Interviewer: The target is the DDE-1 domain of human Tigger transposable element-derived protein 3.

Target sequence: FSPEDVFGCAELPLLYRAVPGSFGACDQVQVLLCANSRGTEKRRVLLGGLQAAPRCFFGIRSEALPASYHPDLGIPWLEWLAQFDRDMGQQGRQVALLLAARVVEELAGLPGLYHVKLLPLAASSTTPPLPSSVVRAFKAHYRHRLLGKLAAIQSERDGTSLAEAGAGITVLDALHVASAAWAKVPPQLIFSSF

Starting minibinder sequence: SRKLNPAEWERAEREASAALDEIARRIRRSEDREYQRRLLRRFLRRHKALVGQNGDDARRFLLRQVRNARSKQEFLDIVEVLRVFLLA

The two are predicted to dock like this:
């Protein structure tokens, strides 16, 4: 496999809005990031959340959302891999995806993928597919954009508290912010991590 | 002060988390708003790399919130936003 055709993933929890006080389970999302080893090709961000049918999505087709949304904190590996495999088939490509051995073993009984080959990382390896430096850069870009939205909410209404501004952040906002934040992570940071 | 390697980042996050726990405790135990404000200003100064990694906008926003806070709860709210920005 050429470097452009080797992909890695990172899973990370994210509190998608900075709401002070008690954080309900619906404020946490799980994020899946995926990119090739050169950092030149990034997969569409996936967010998993406990809101089964977010009202902020009303009237928006799922393909028009800026990122994928799944109504569970667990990663929908079967559906996500099937889409990745279809995309690679449409491009006439054969690619490798580095995953934790545990995940690869959990998927071993499924019908084969035709274009995406799952490669297990050794349990003794301390080198993750996408390391903490990439995750930190993503989170920093996310937080920078989130701050812009908080400031905008406060400027729309005099006297809006920090808590009230945070409560105005929606899961749709989170999809937009996460998509933009992932796009801003530099290719050379991803490349140096492999 | 611009860039930290991965191990330095993890250590900085642990230190910031411990500092925020202590700051929250001191805010709860005090009725002195200027003391509470100084704790958070000092935190923002000492942890500038974590707060402003991609620019000064986050730190300036948080400094404005600290300047404008008038109640114990408002200071604690700022602590919680810092936890989200740094640790979640």

All structures and binding effects here are computed predictions, not measurements.

The first trial is Glu10→His, at a position in the binder's first helix with no lasting target contact. Does it leave binding unchanged?

Designer: Yes, predicted binding is about the same, so the parent, our running best, stays. Histidine makes no steady contact either, which probably explains it.

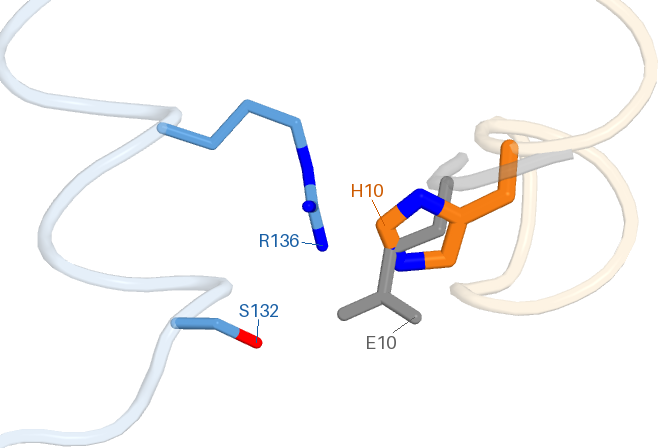
Glu10→His with target Ser132 and Arg136, showing the old side chain in gray, the new in orange and target residues in blue. Throughout, dashed lines are the polar contacts of just the one model drawn; only those that persist from model to model count as bonds in the text.

Interviewer: Binder Glu80, in helix 4, rests against target Pro20. How does Glu80→Asp alter recognition?

Designer: Predicted recognition improves, and this becomes the parent. Aspartate keeps that contact and hydrogen bonds to the backbone of target Gly21. The shorter side chain seems to place its carboxylate better against this loop.

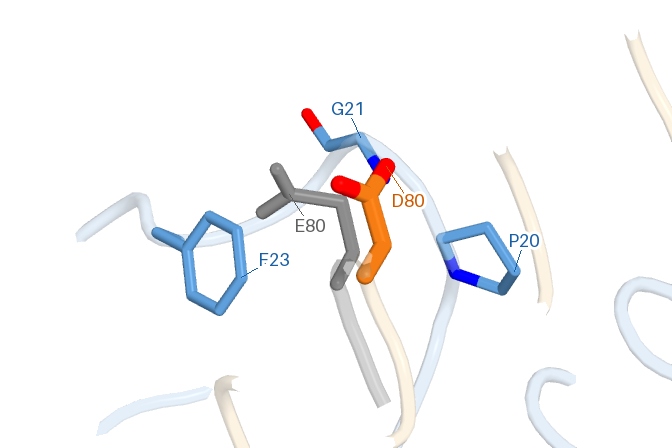
Glu80→Asp with target Pro20, Gly21 and Phe23.

Interviewer: Binder Gln65, in helix 3, hydrogen bonds to target Gln154. Would skipping Gln65→Asn mean missing a better binder?

Designer: No, it is predicted to bind about the same, so glutamine stays. Asparagine makes the same hydrogen bond, suggesting that either amide can reach.

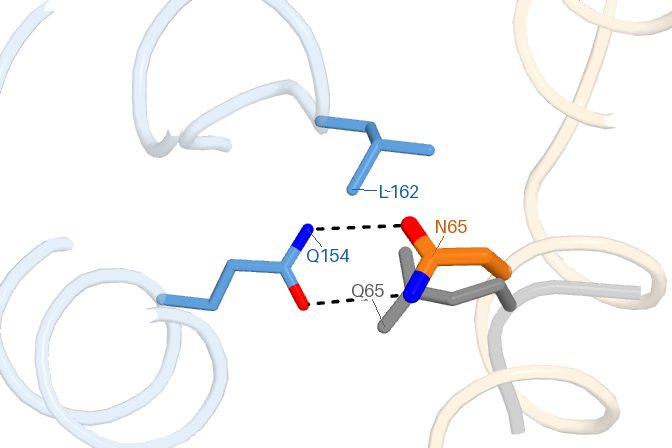
Gln65→Asn with target Gln154 and Leu162.

Interviewer: The binder's last residue, Ala88, touches target Leu15, and its backbone hydrogen bonds to target Arg143. True or false: Ala88→His weakens binding.

Designer: False, predicted binding is slightly stronger, and the mutation is carried forward. The partners are unchanged, so the contacts don't explain the gain.

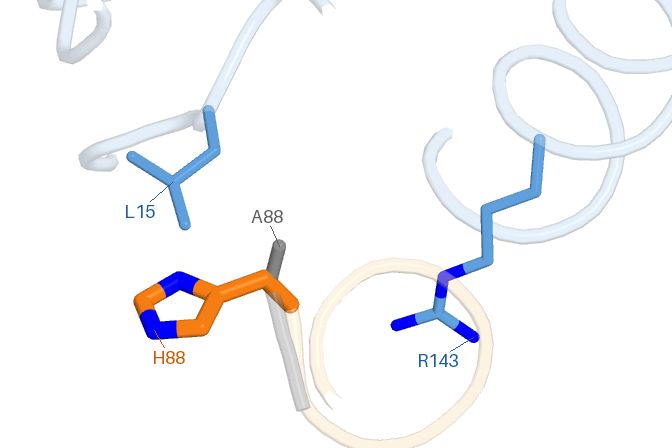
Ala88→His with target Leu15 and Arg143.

Interviewer: Does His88→Phe, replacing that histidine beside target Leu15 and Arg143, leave binding unchanged?

Designer: No, predicted binding goes down, and histidine stays. Phenylalanine keeps both contacts and reaches target Phe23, while binder Asp80 loses touch with Phe23. The ring may simply take over a neighbour's contact, while suiting a chain end less well than polar histidine.

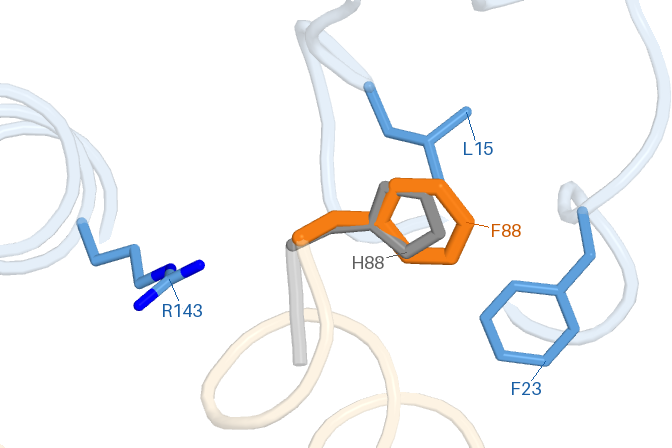
His88→Phe with target Leu15, Phe23 and Arg143.

Interviewer: Binder Val84, in helix 4, sits against target Leu15, Ala18 and Phe23. What does Val84→Ile do to recognition?

Designer: Modelled recognition improves, and isoleucine joins the parent. It has the same partners, and binder Val81 now meets target Pro20, though binder His88 loses its backbone bond to target Arg143. The extra carbon plausibly fills this hydrophobic patch more snugly.

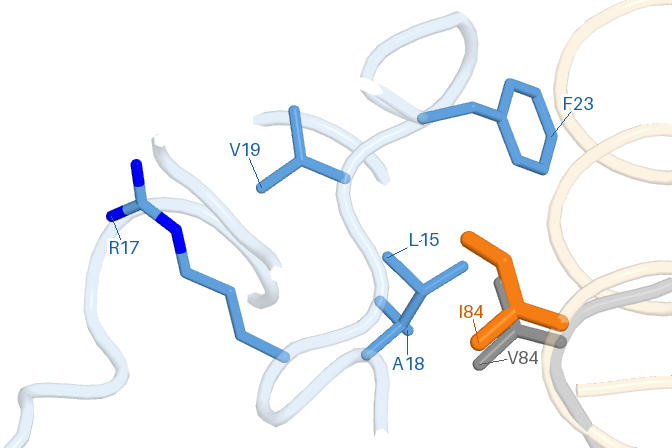
Val84→Ile with target Leu15, Arg17, Ala18, Val19 and Phe23.

Interviewer: Next come Phe61→His and Asp80→Gln together. Binder Phe61, in helix 3, contacts target Leu147, Leu150, Ala151 and Leu162, while Asp80 meets target Pro20, Gly21 and Phe23. Would skipping the pair mean missing a better binder?

Designer: No, drop it; predicted binding falls sharply. The binder has no reliable placement, so new contacts can't be read. A polar ring may suit that hydrophobic surface poorly, and glutamine restores the length of the less favored glutamate, but the two effects can't be separated.

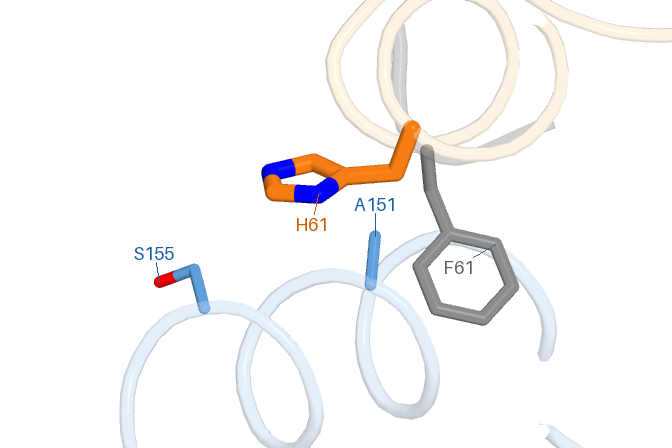
Phe61→His with target Ala151 and Ser155, the old binder laid onto the new pose.

Interviewer: Binder Ala58, in helix 3, just grazes target Leu147. True or false: Ala58→Lys makes a weaker binder.

Designer: True, far weaker in the prediction, so alanine stays. Lysine presses against Leu147, while binder Asn54, Val81 and Phe85 lose contact with target Arg143, Ala18 and Leu146, respectively. A long, charged side chain on a hydrophobic spot probably disturbs the surrounding fit.

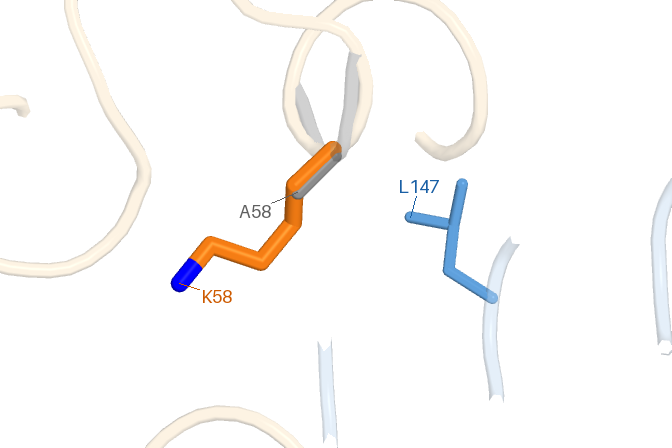
Ala58→Lys with target Leu147.

Interviewer: Binder Glu13, in helix 1, forms a salt bridge with target Arg136. Is binding the same after Glu13→Ala?

Designer: Predicted binding probably goes down, and the parent stays. Alanine has no stable target contact. Binder Glu10 pairs with Arg136 instead, which may partly cushion the loss.

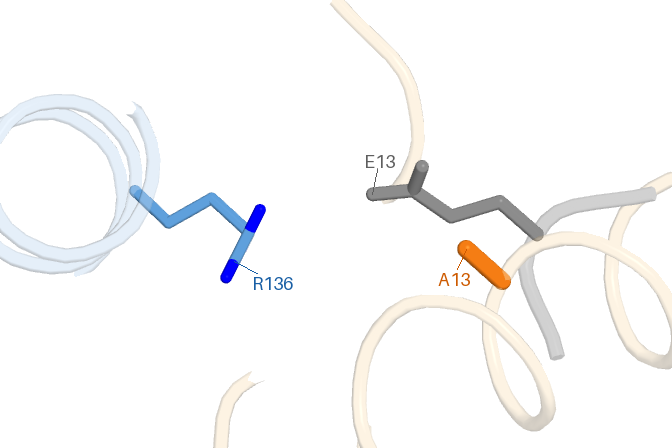
Glu13→Ala with target Arg136.

Interviewer: Binder Leu86, in helix 4, only brushes target Arg143. How does Leu86→Asp affect recognition?

Designer: Predicted recognition is far worse, so leucine stays. No dependable bound arrangement emerges. So slight a contact can't explain that; perhaps leucine supports the binder's own fold, where a charge would be costly.

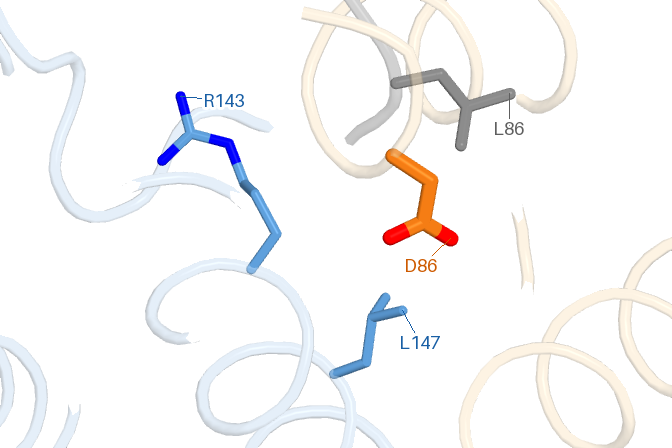
Leu86→Asp with target Arg143 and Leu147, the old binder laid onto the new pose.

Interviewer: Binder Asn54, in helix 2, lies against target Arg143. If I leave out Asn54→Phe, do I miss a better binder?

Designer: Yes, keep it; it is predicted to bind better and becomes the parent. Phenylalanine contacts target Ala140 as well as Arg143, and binder His88 regains its backbone bond to that arginine. The ring likely suits alanine's methyl group and arginine's hydrocarbon stem.

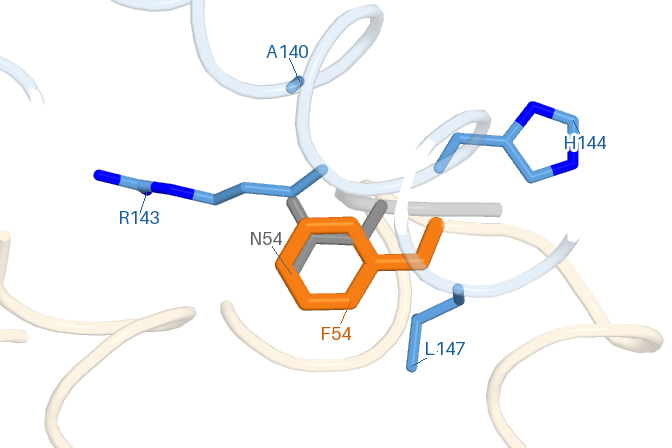
Asn54→Phe with target Ala140, Arg143, His144 and Leu147.

Interviewer: Now Glu13→Gln with Phe85→Ile. Binder Glu13 pairs with target Arg136. Phe85, in helix 4, touches target Ala18, Arg143, Leu146, Leu147 and Leu150, with a backbone bond to Arg143. True or false: the pair weakens binding.

Designer: False; computed binding barely shifts, and neither is adopted here. The salt bridge goes, and isoleucine touches only Arg143 and Leu147. New hydrogen bonds may compensate, from binder Asp57 to target His144 and from the binder's Ile84 backbone to Arg143.

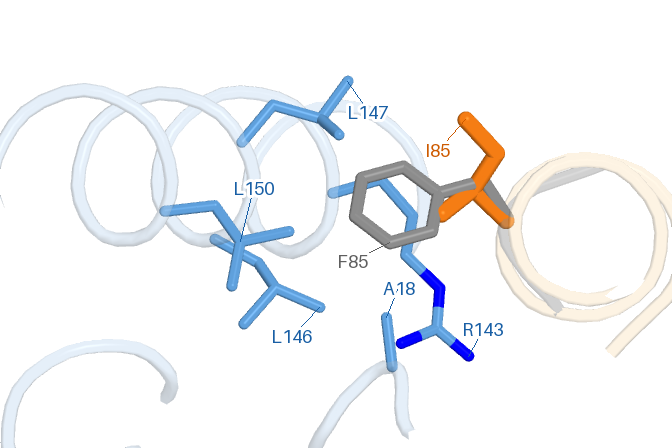
Phe85→Ile with target Ala18, Arg143, Leu146, Leu147 and Leu150.

Interviewer: In this parent, which carries Phe54, Glu13 still pairs with target Arg136. Does Glu13→Ala leave binding unchanged here?

Designer: No, predicted binding dips slightly, so it is set aside. Alanine again gives up the salt bridge, and binder Gln53 loses contact with target Ala140. The small cost suggests the bridge contributes modestly at most.

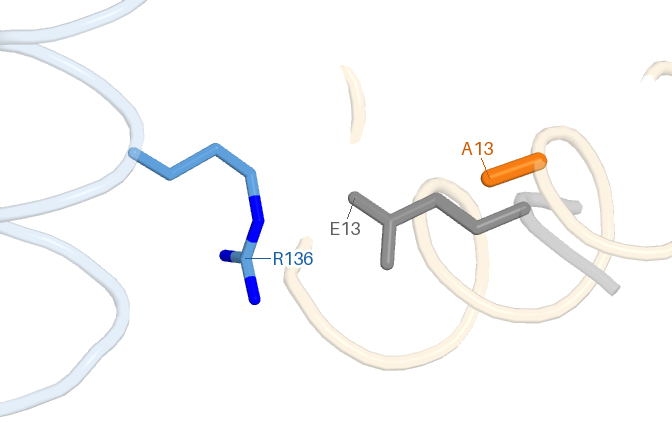
Glu13→Ala with target Arg136.

Interviewer: Binder Leu87, in helix 4, has no persistent target contact. How does Leu87→Tyr change recognition?

Designer: Predicted recognition is essentially unchanged, and leucine stays. Tyrosine only skims target Arg143, while binder His88 trades backbone bonds with target Lys139 and Arg143 for one with target Leu15. Position 87 seems peripheral.

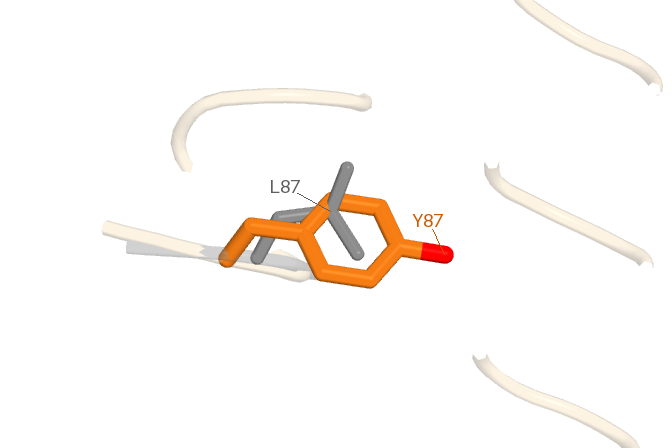
Leu87→Tyr, with no target residue close enough to draw.

Interviewer: Binder Gln65 hydrogen bonds to target Gln154 and now also touches target Leu162. Would passing over Gln65→Tyr cost me a better binder?

Designer: No, drop it; predicted binding declines. Tyrosine keeps both interactions and leans on Gln154, but binder Phe61 loses Leu162, which binder Ile78 now touches. Unlike the two amides, the bulky ring may crowd Phe61.

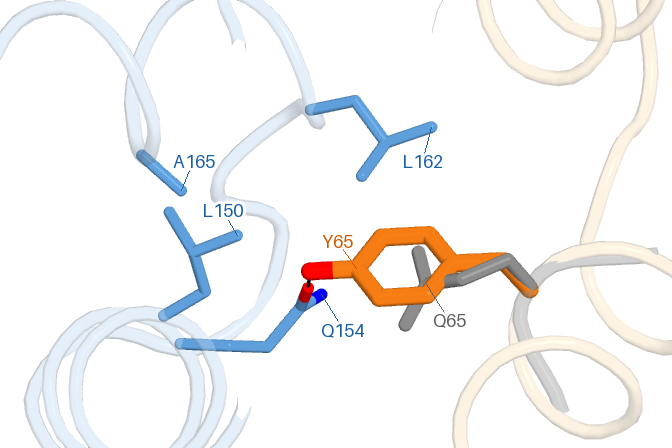
Gln65→Tyr with target Leu150, Gln154, Leu162 and Ala165.

Interviewer: Take Glu13→Gln with Leu62→Phe. Binder Glu13 has its bridge to target Arg136, and Leu62, in helix 3, has no regular target contact. True or false: this makes a weaker binder.

Designer: False, it is predicted to be stronger, and both mutations enter the parent. Neither new residue steadily touches the target, although binder Asp57 gains a hydrogen bond to target His144. Phenylalanine might adjust the binder's internal packing, but neither mutation can take the credit alone.

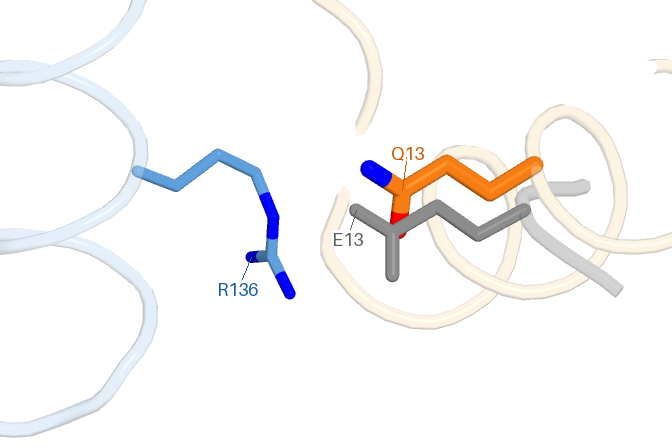
Glu13→Gln with target Arg136.

Interviewer: Binder Phe54 covers target Ala140 and Arg143, and Gly55, in the following loop, lightly touches target His144. Do Phe54→Asp and Gly55→Asn together leave binding unchanged?

Designer: No, modelled binding goes down, and the parent stays. Neither replacement holds a target contact, and binder Phe85 loses target Leu146 and Leu150. Losing the ring, glycine's flexibility or both could be responsible.

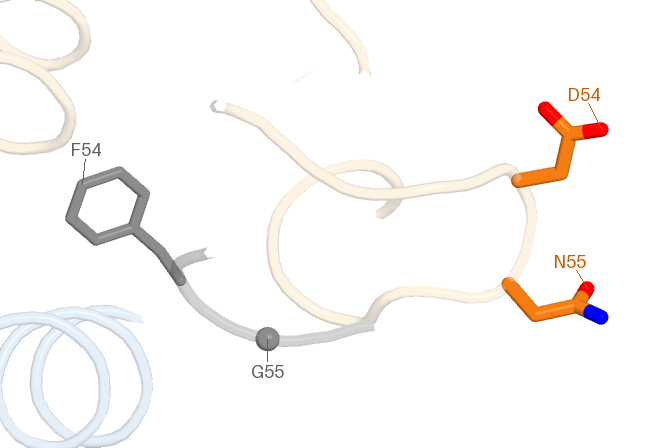
Phe54→Asp and Gly55→Asn, the old binder laid onto the new pose, with no target residue close enough to draw.

Interviewer: Binder Phe85 rests on target Arg143, Leu146, Leu147 and Leu150. How does Phe85→Met alter recognition?

Designer: Predicted recognition is about the same, so phenylalanine stays. Methionine keeps all but Leu150, and binder Phe62 now reaches Leu147. Together with the pair containing isoleucine, this suggests hydrophobic bulk matters more here than aromaticity.

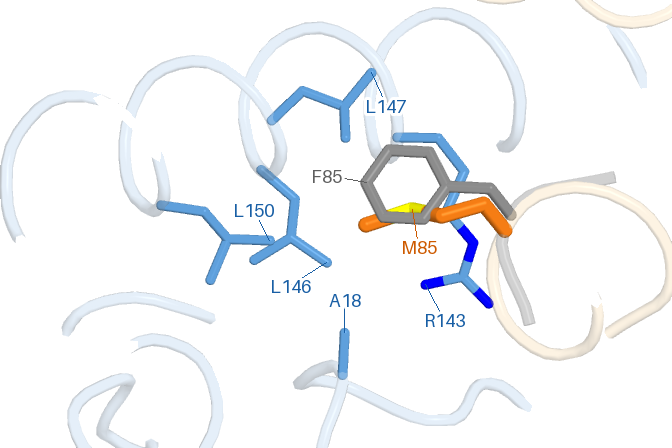
Phe85→Met with target Ala18, Arg143, Leu146, Leu147 and Leu150.

Interviewer: Back to binder Phe54, against target Ala140 and Arg143. Would omitting Phe54→Gln mean missing a better binder?

Designer: No, leave it out; binding is expected to decline. Glutamine still touches Arg143, and its backbone bonds to target His144, but the Ala140 contact and binder Asp57's bond to His144 disappear. As with asparagine and aspartate, a polar side chain seems to cover this surface less well.

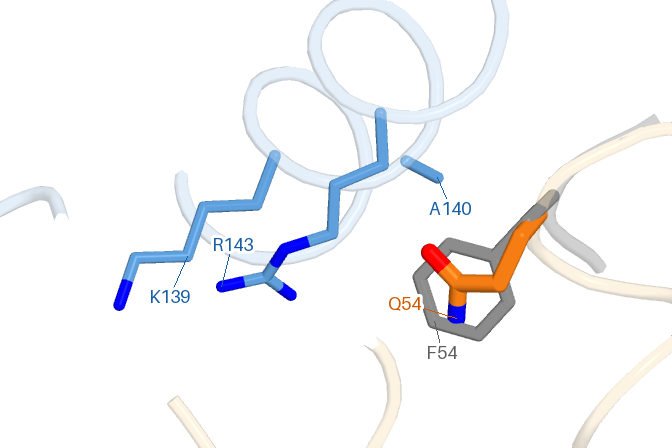
Phe54→Gln with target Lys139, Ala140 and Arg143.

Interviewer: Which design ranks best overall?

Designer: The one carrying Glu13→Gln, Asn54→Phe, Leu62→Phe, Glu80→Asp, Val84→Ile and Ala88→His. It is predicted to bind far better than the start, with a confidently modelled interface.

Its sequence: SRKLNPAEWERAQREASAALDEIARRIRRSEDREYQRRLLRRFLRRHKALVGQFGDDARRFFLRQVRNARSKQEFLDIVDVLRIFLLH

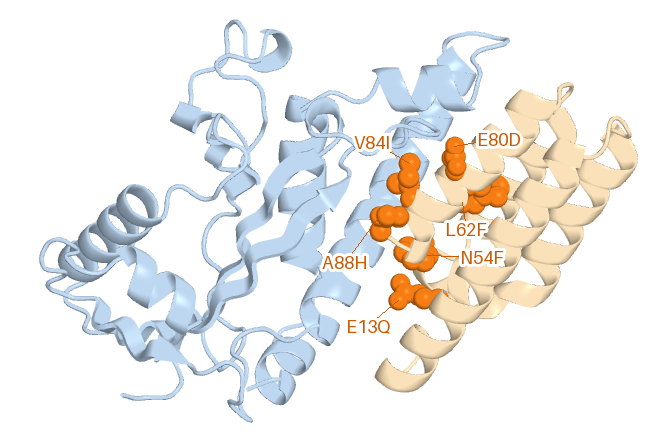
The final complex, with the target pale blue, the binder pale orange and side chains that differ from the start as orange spheres.

Interviewer: What does this target want from a binder?

Designer: The predictions favor a hydrophobic centre. Binder Phe61 and Phe85 cover the surface around target Leu147 and Leu150, and methionine also serves at 85. Phenylalanine at binder position 54 suits target Ala140 and Arg143, and isoleucine at 84 suits target Leu15, Ala18 and Phe23.

Around that centre, they favor polar binder residues of suitable size: aspartate at 80 for the target's Gly21 backbone, an amide at 65 for target Gln154 and, slightly, histidine at 88. The best design does without the salt bridge to target Arg136, although alanine at binder position 13 appears somewhat costly.

They argue against lysine at binder position 58, aspartate at 86, tyrosine at 65, phenylalanine at 88, the polar residues tried at 54, and His61 combined with Gln80. Binder Ala58 and Leu86 deserve particular care: they hardly touch the target, yet the charged replacement tried at each sharply lowers predicted binding.